# Designing a nanobody against a UspA domain protein

The target is a UspA domain-containing protein from Reinekea.

Target sequence: MYQHILAPIDVSVPTIGEQILEKALFHLRYGNADITLLAVAPVKADENAIDEIRSQLMAFAEHHIAANEGRIHLKVSQGLPSDQVLKTATDIQAGAIFIGSHRGGGSQLGRPTLGSTAAKICSQAECDVVVVKAS

Starting nanobody, numbered sequentially along its chain: QVQLQESGGGLVQPGGSLRLSCAASGFISRAYAMRWYRQAPGEEREFVAFIFSDSGDTNYADSVKGRFTISRDNGKNTLYLQMNSLKPEDTAVYFCVAEQARGGKSWGQGTQVTVSS

Predicted structure:
Amino acid sequence: MYQHILAPIDVSVPTIGEQILEKALFHLRYGNADITLLAVAPVKADENAIDEIRSQLMAFAEHHIAANEGRIHLKVSQGLPSDQVLKTATDIQAGAIFIGSHRGGGSQLGRPTLGSTAAKICSQAECDVVVVKAS
Amino acid sequence: QVQLQESGGGLVQPGGSLRLSCAASGFISRAYAMRWYRQAPGEEREFVAFIFSDSGDTNYADSVKGRFTISRDNGKNTLYLQMNSLKPEDTAVYFCVAEQARGGKSWGQGTQVTVSS
């Protein structure tokens, strides 16, 4: 059973974030996992932009926090997404990272392939990586 | 409705310290995130400090890192800003802001901090 799940969330694409979180919520409900939701601000974001991302992450998570008091944690960091996800997973000793397979762009001939961020996380993580497929 | 009241502002010499408090009435006990902003005359409000109440994750504007400390009293729903090594550039009206899990931000009315020799 995972004790701590890291779920990186792109607040600009909340529909994908909800699909990721729904999979992680199963482990909260039927295990004793805590979930950390991470948004990663761009390297060039200023403090006001980062604070807006904090508000967007709060808005994304608000009903889940209310329903699961004490079990959902929010974090915002700044940097390259794969680096910040890997660092955060180590810092919180995550048993698993739940990620999407691709940020958005469609496949021309079939299902989306892994994006470069997801591929790097799968390659370098020292814990389990769960790739949540978009429906 | 949450109501926020800042206190602890005043006049201080450069290098001095102040501790701002933000006392809450109403629904502040369910605030998930709390912030300090400041606004100098003729300028836009700028971010100062942030705390997620659940994770305890804190962040600071670069201009105040190492000098200011945000904290929250777990039992009293009071937000603090400890301000050390104050500079004239820190002169502003300071506002506390509470953000609840069900959305919405509540703003205090502000407390003046003046750093002047």
């Amino acid at each position: 059973m995972y004790q701590h799940i890291l779920a990186p969330i792109d607040v600009s694409v909340p529909t994908i974030g909800e699909q990721i979180l729904e999979k992680a919520l199963f482990h909260l409900r039927y295990g004793n996992a805590d979930i950390t939701l991470l948004a990663v601000a761009p390297v060039k974001a200023d403090e006001n932009a980062i604070d807006e991302i904090r508000s967007q992450l709060m808005a994304f998570a608000e009903h889940h926090i209310a329903a699961n008091e004490g079990r959902i944690h929010l974090k915002v960091s700044q940097g390259l997404p794969s680096d910040q996800v890997l660092k955060t997973a180590t810092d919180i000793q995550a048993g698993a990272i739940f990620i999407g397979s691709h940020r958005g762009g469609g496949s021309q001939l079939g299902r989306p392939t892994l994006g470069s961020t997801a591929a790097k996380i799968c390659s370098q993580a020292e814990c389990d990586v769960v790739v949540v497929k978009a429906s | 409705q949450v109501q926020l009241q800042e206190s602890g502002g005043g006049l201080v010499q450069p290098g001095g310290s102040l501790r701002l408090s933000c006392a809450a009435s109403g629904f502040i006990s369910r605030a998930y995130a709390m912030r300090w902003y400041r606004q100098a005359p003729g300028e836009e409000r700028e971010f100062v400090a942030f705390i997620f109440s659940d994770s305890g994750d804190t962040n600071y504007a670069d201009s105040v890192k190492g000098r200011f400390t945000i904290s929250r009293d777990n039992g009293k729903n009071t937000l603090y800003l400890q301000m050390n090594s104050l500079k004239p550039e820190d002169t502003a009206v300071y506002f506390c802001v509470a953000e609840q899990a069900r959305g919405g931000k509540s703003w205090g009315q502000g407390t003046q901090v003046t750093v002047s020799s």

All structures and binding outcomes here come from computation, and none has been measured.

## Around target Arg54 and Met58

Problem 1. Binder Phe50 rests against target Arg54, and binder Glu99 against target Met58. What follows from changing phenylalanine 50 to glutamate and glutamate 99 to glutamine?

Solution. Predicted affinity falls sharply, and the starting design stays. No reliable pose emerges. Glutamate could pair with arginine, but a flat ring may suit this spot better, although either substitution could be responsible.

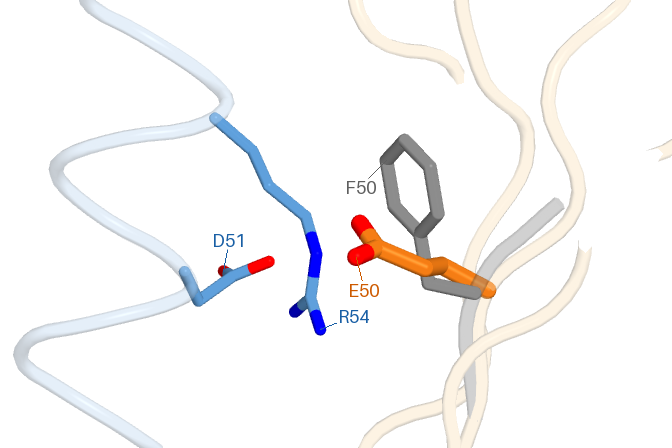
Phenylalanine 50 to glutamate, laid onto the earlier pose, with the old side chain gray, the new one orange, and target Asp51 and Arg54 blue. In every panel, a dashed line is a polar contact in that particular model; the text follows the consensus of the predictions, so the two can differ.

Problem 2. Binder Phe52 touches target Met58, Leu74 and Lys75, while binder Asn59 hydrogen-bonds to target Arg54. How do phenylalanine 52 to valine and asparagine 59 to glutamate fare?

Solution. The pair is expected to reduce affinity and is dropped. The pose is uncertain, but valine may be too small to cover this largely nonpolar patch.

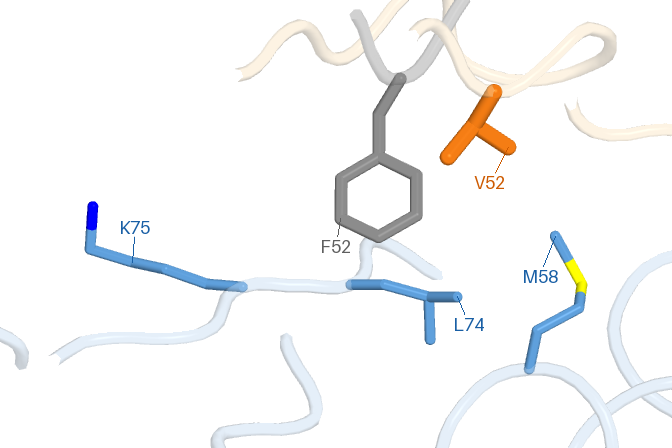
Phenylalanine 52 to valine, with target Met58, Leu74 and Lys75.

Problem 3. Binder Arg35 forms a salt bridge with target Asp51 and a hydrogen bond with target Ser55. What if arginine 35 to histidine accompanies phenylalanine 50 to tyrosine, beside target Arg54?

Solution. This design is predicted to diminish binding, so the start remains the best design so far. The nanobody cannot be placed reliably. Histidine, shorter and mostly neutral, probably cannot replace the salt bridge.

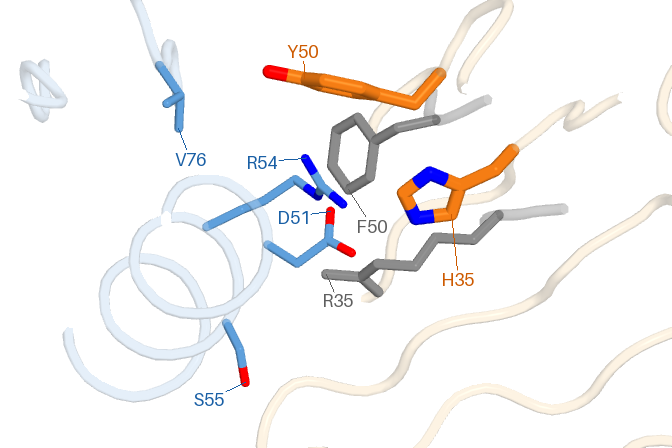
Arginine 35 to histidine and phenylalanine 50 to tyrosine, with target Asp51, Arg54 and Ser55.

Problem 4. Binder Phe52 lies on target Met58, Leu74 and Lys75, while binder Asp54 only grazes target Gly70, Ile72 and His73. What comes of phenylalanine 52 to tryptophan and aspartate 54 to phenylalanine, both in CDR2?

Solution. Predicted affinity rises, and both substitutions carry forward. Binder Trp52 covers target Arg54, Met58 and Leu74, and binder Phe54 meets target Ile65 and Glu69. The larger side chains plausibly bury more nonpolar surface, though their separate shares are unknown.

Elsewhere, binder Tyr37 settles against target Asp51, and binder Arg45 and Phe47 gain backbone hydrogen bonds to target Asn48. The binder gives up Tyr32's contact with target Ile65, Ser55's hydrogen bond to target Leu74 and Asp57's salt bridge with target Lys75.

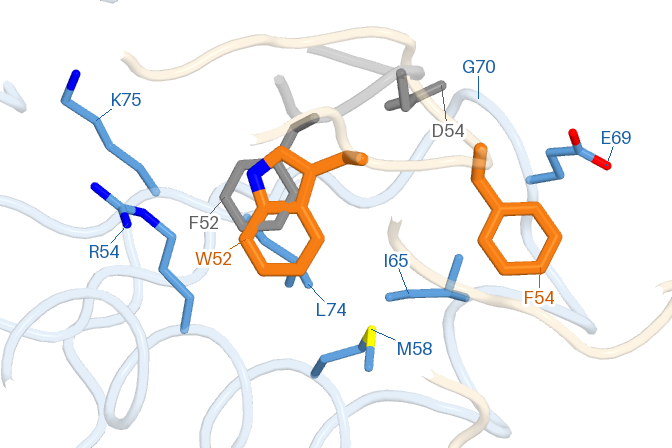
Phenylalanine 52 to tryptophan and aspartate 54 to phenylalanine, with target Arg54, Met58, Ile65, Glu69 and Leu74.

Problem 5. Binder Ser55 now has no steady partner, while binder Trp52 spans target Arg54, Met58 and Leu74. What is the effect of tryptophan 52 to phenylalanine with serine 55 to alanine?

Solution. These substitutions are expected to reduce affinity greatly, and neither is kept. No dependable pose results, so lost coverage by the smaller ring is only a possible cause.

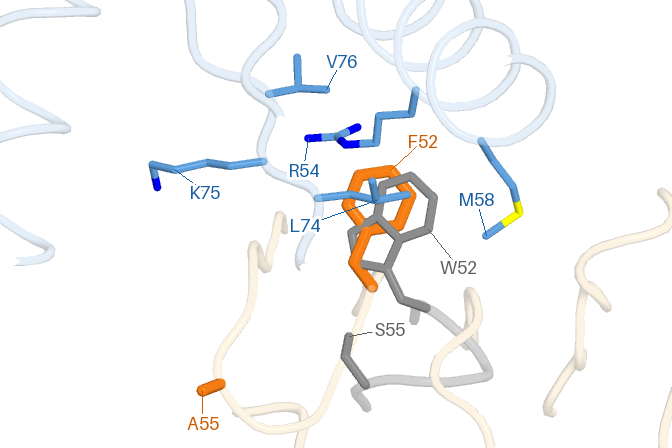
Tryptophan 52 to phenylalanine and serine 55 to alanine, with target Arg54, Met58 and Leu74.

## The binder's loops along the target helix

Problem 6. Binder Arg35 holds target Asp51 and Ser55, and binder Glu99 hydrogen-bonds to that serine while touching target Met58. How do arginine 35 to histidine and glutamate 99 to isoleucine compare with the best design so far?

Solution. Predicted affinity falls steeply, and the design is set aside. Its pose is unresolved. Both substitutions probably disrupt the polar network around target Ser55, where an isoleucine side chain cannot hydrogen-bond.

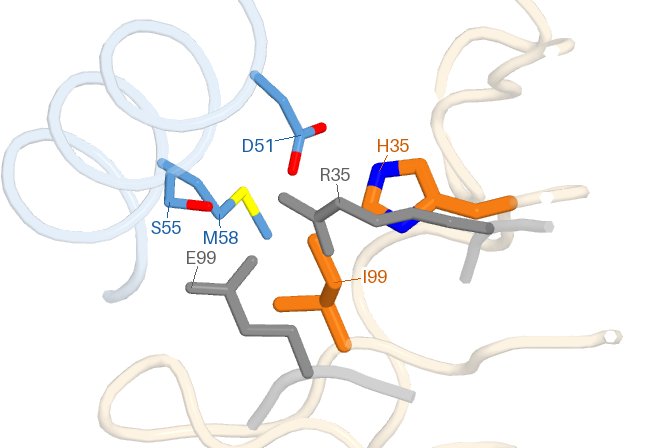
Arginine 35 to histidine and glutamate 99 to isoleucine, with target Asp51, Ser55 and Met58.

Problem 7. Binder Arg30 makes no lasting target contact. What happens when arginine 30 to serine joins tryptophan 52 to phenylalanine, over target Arg54, Met58 and Leu74?

Solution. The combination is predicted to diminish binding severely and is discarded. There is no trustworthy pose to inspect, but the substitution shared with design 5 casts suspicion on losing tryptophan.

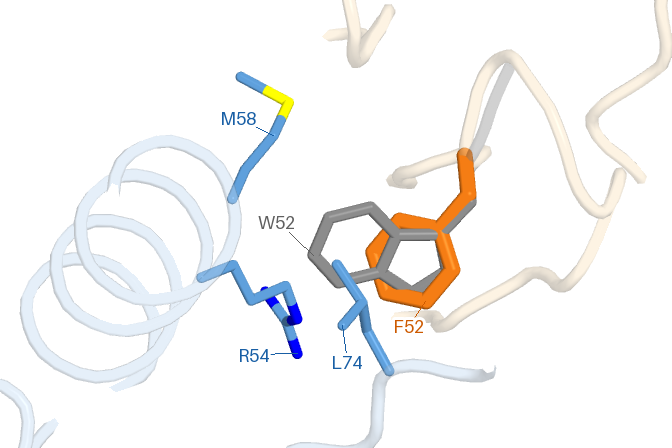
Tryptophan 52 to phenylalanine, laid onto the earlier pose, with target Arg54, Met58 and Leu74.

Problem 8. Binder Ala31, in CDR1, also lacks a steady partner. What results from alanine 31 to phenylalanine with tryptophan 52 to phenylalanine, on the same target patch?

Solution. Again predicted affinity falls a long way, and the best design so far stands. The binding geometry is uncertain, but a ring at binder position 31 apparently cannot make up for the smaller one at 52.

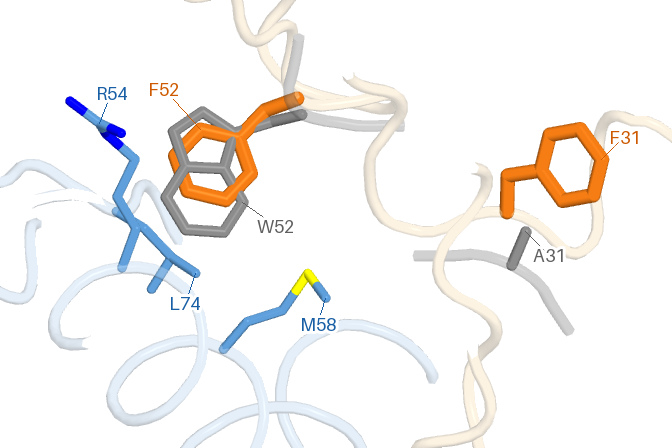
Alanine 31 to phenylalanine and tryptophan 52 to phenylalanine, with target Arg54, Met58 and Leu74.

Problem 9. Binder Asn59 touches and hydrogen-bonds to target Arg54, while binder Arg102, in CDR3, just brushes target Glu62. What do asparagine 59 to tryptophan and arginine 102 to lysine do?

Solution. They are expected to reduce affinity and are not retained. Binder Trp59 still touches target Arg54 but lacks the hydrogen bond, and binder Lys102 finds no steady partner. Binder Asp57 gains a hydrogen bond to target His73, while binder Glu99 loses its packing against target Ser55. Bulk may be a poor exchange for asparagine's well-placed amide.

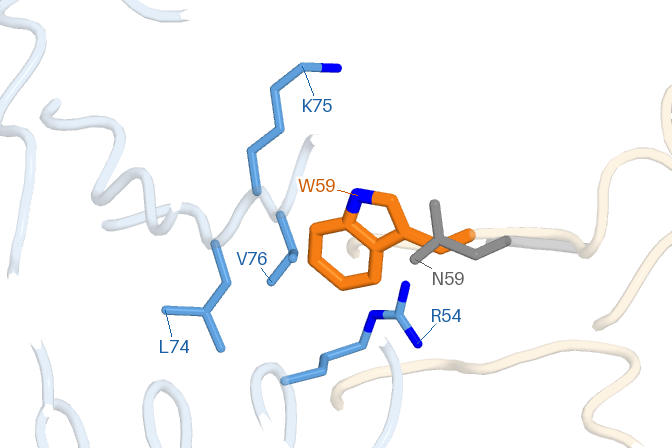
Asparagine 59 to tryptophan, with target Arg54, Leu74, Lys75 and Val76.

Problem 10. Binder Thr58 has no consistent target contact, whereas binder Trp52 meets target Arg54, Met58 and Leu74. What about threonine 58 to isoleucine with tryptophan 52 to phenylalanine?

Solution. This pair is predicted to diminish binding greatly and is dropped. Binder Ile58 stays unengaged, and binder Phe52 keeps target Met58 and Leu74 but misses Arg54. Every return to phenylalanine has fared similarly, whatever accompanies it, suggesting that tryptophan's longer reach matters.

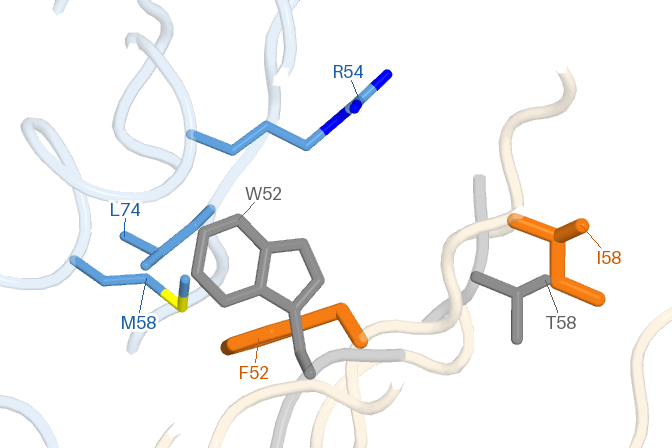
Tryptophan 52 to phenylalanine and threonine 58 to isoleucine, with target Arg54, Met58 and Leu74.

## CDR1 and its CDR2 neighbors

Problem 11. Binder Tyr32 leans on target Met58, and binder Arg35 engages target Asp51 and Ser55. How do tyrosine 32 to serine and arginine 35 to glutamate fare?

Solution. Predicted affinity falls heavily, so both old residues stay. No clear pose emerges. Glutamate would likely repel target Asp51, and serine offers the methionine little surface.

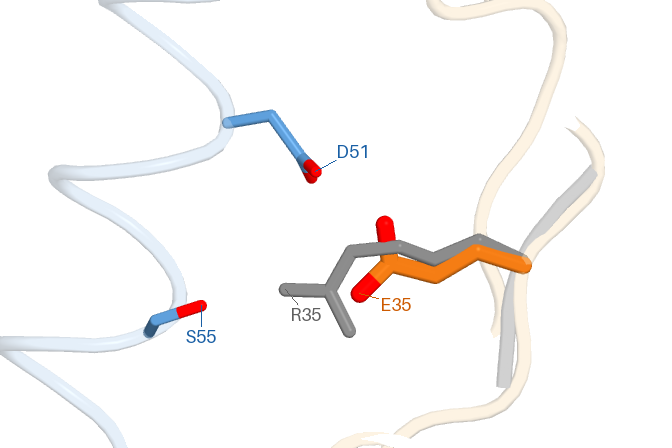
Arginine 35 to glutamate, laid onto the earlier pose, with target Asp51 and Ser55.

Problem 12. Neither Ile28 nor Ser53 of the binder steadily touches the target. What follows from isoleucine 28 to threonine and serine 53 to threonine?

Solution. The pair is expected to enhance affinity, and this becomes the best design so far. Neither threonine gains a steady partner, so the contacts do not explain the improvement.

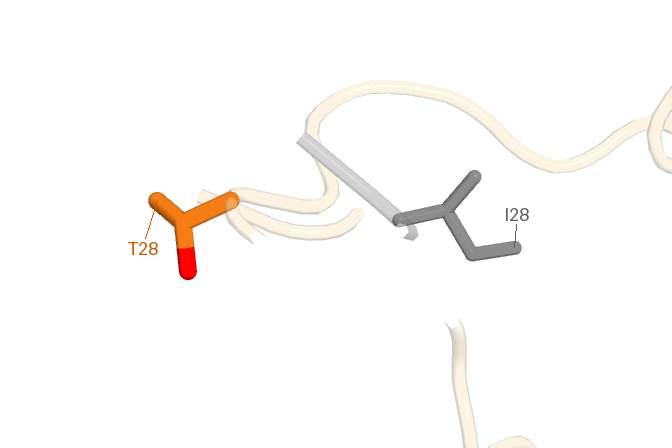
Isoleucine 28 to threonine, with the old binder laid onto the new pose and no target residue close enough to draw.

Problem 13. Binder Tyr32 still meets target Met58, and binder Arg35 target Asp51 and Ser55. What is the result of tyrosine 32 to histidine and arginine 35 to histidine?

Solution. Together they are predicted to diminish binding sharply, and neither is kept. The pose is unreliable. Every replacement of binder Arg35 has lost ground, consistent with a need for its salt bridge, though none comes alone.

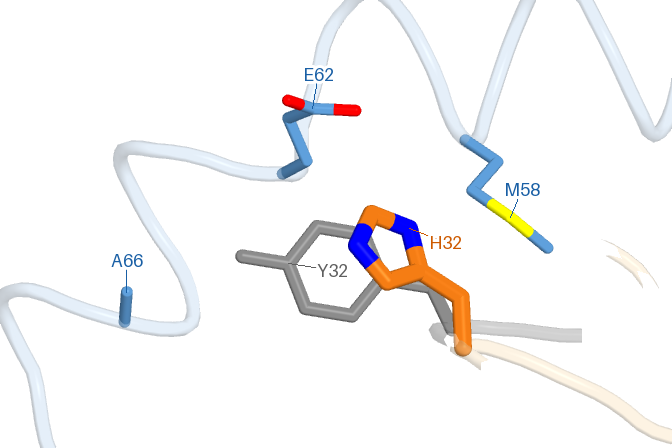
Tyrosine 32 to histidine, with target Met58, Glu62 and Ala66.

Problem 14. Binder Ala31 and Gly56 have no persistent target contacts. What comes of alanine 31 to isoleucine and glycine 56 to aspartate?

Solution. This design is predicted to boost binding, and both substitutions carry forward. Neither new residue steadily engages the target. Stiffer loops are conceivable, but the contacts offer no explanation.

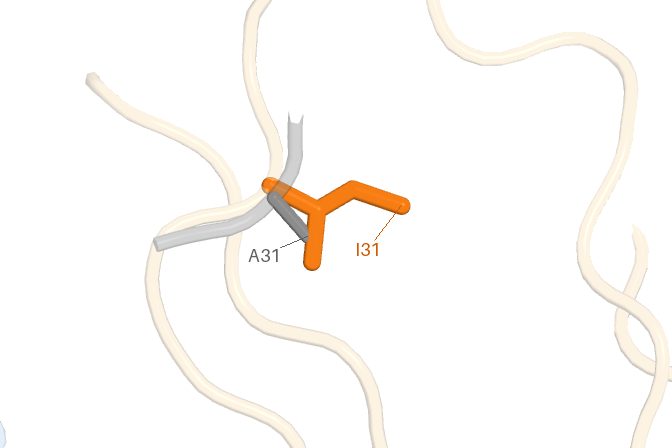
Alanine 31 to isoleucine, with no target residue near enough to show.

Problem 15. Binder Tyr32 now touches target Met58 and Glu62, and binder Trp52 covers target Arg54, Met58 and Leu74. What do tyrosine 32 to asparagine and tryptophan 52 to tyrosine do?

Solution. Predicted affinity falls steeply, and the pair is discarded. Binder Asn32 keeps only target Met58. Binder Tyr52 retains target Met58 and Leu74 but trades packing on Arg54 for a hydrogen bond to its backbone. Binder Phe54 picks up target Met58, while binder Tyr37 loses its packing against target Asp51. The smaller side chains probably bury less surface.

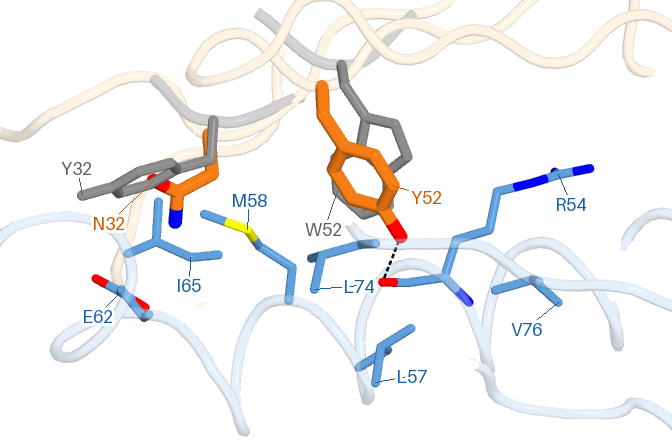
Tyrosine 32 to asparagine and tryptophan 52 to tyrosine, with target Arg54, Met58, Glu62 and Leu74.

## The whole interface

Design 14 is the best overall, with predicted affinity far above the start. It carries binder Thr28, Ile31, Trp52, Thr53, Phe54 and Asp56.

Final sequence: QVQLQESGGGLVQPGGSLRLSCAASGFTSRIYAMRWYRQAPGEEREFVAFIWTFSDDTNYADSVKGRFTISRDNGKNTLYLQMNSLKPEDTAVYFCVAEQARGGKSWGQGTQVTVSS

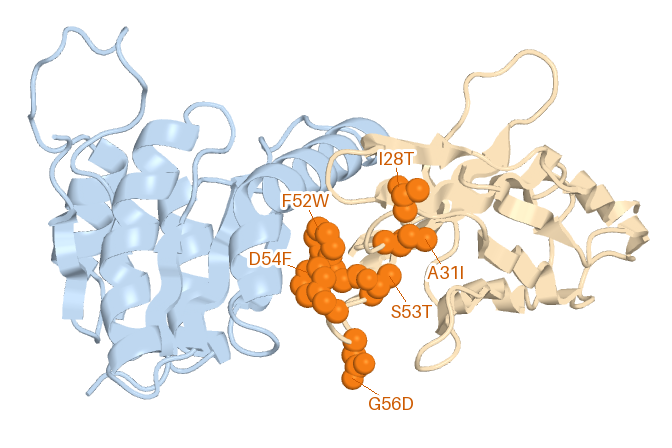
The final complex, with the target pale blue, the binder pale orange and the substituted side chains as orange spheres.

The predictions favor large aromatic side chains in the binder's CDR2: tryptophan at 52 across target Arg54, Met58 and Leu74, phenylalanine at 54 on target Ile65 and Leu74, and phenylalanine at 50 against target Arg54. Binder Tyr32 extends this cover to target Glu62.

Alongside these rings, they favor matched polar partners: binder Arg35 for target Asp51, binder Glu99 for target Ser55 and binder Asn59 for target Arg54. In the final model, binder Arg30, Arg102 and Lys105 also form salt bridges with target Glu69, Glu62 and Glu52, respectively.

With the caution that all substitutions come in pairs, the predictions argue against shrinking binder Trp52 or Tyr32, removing or reversing binder Arg35's charge, and trading the hydrogen bonds at binder positions 59 and 99 for nonpolar bulk.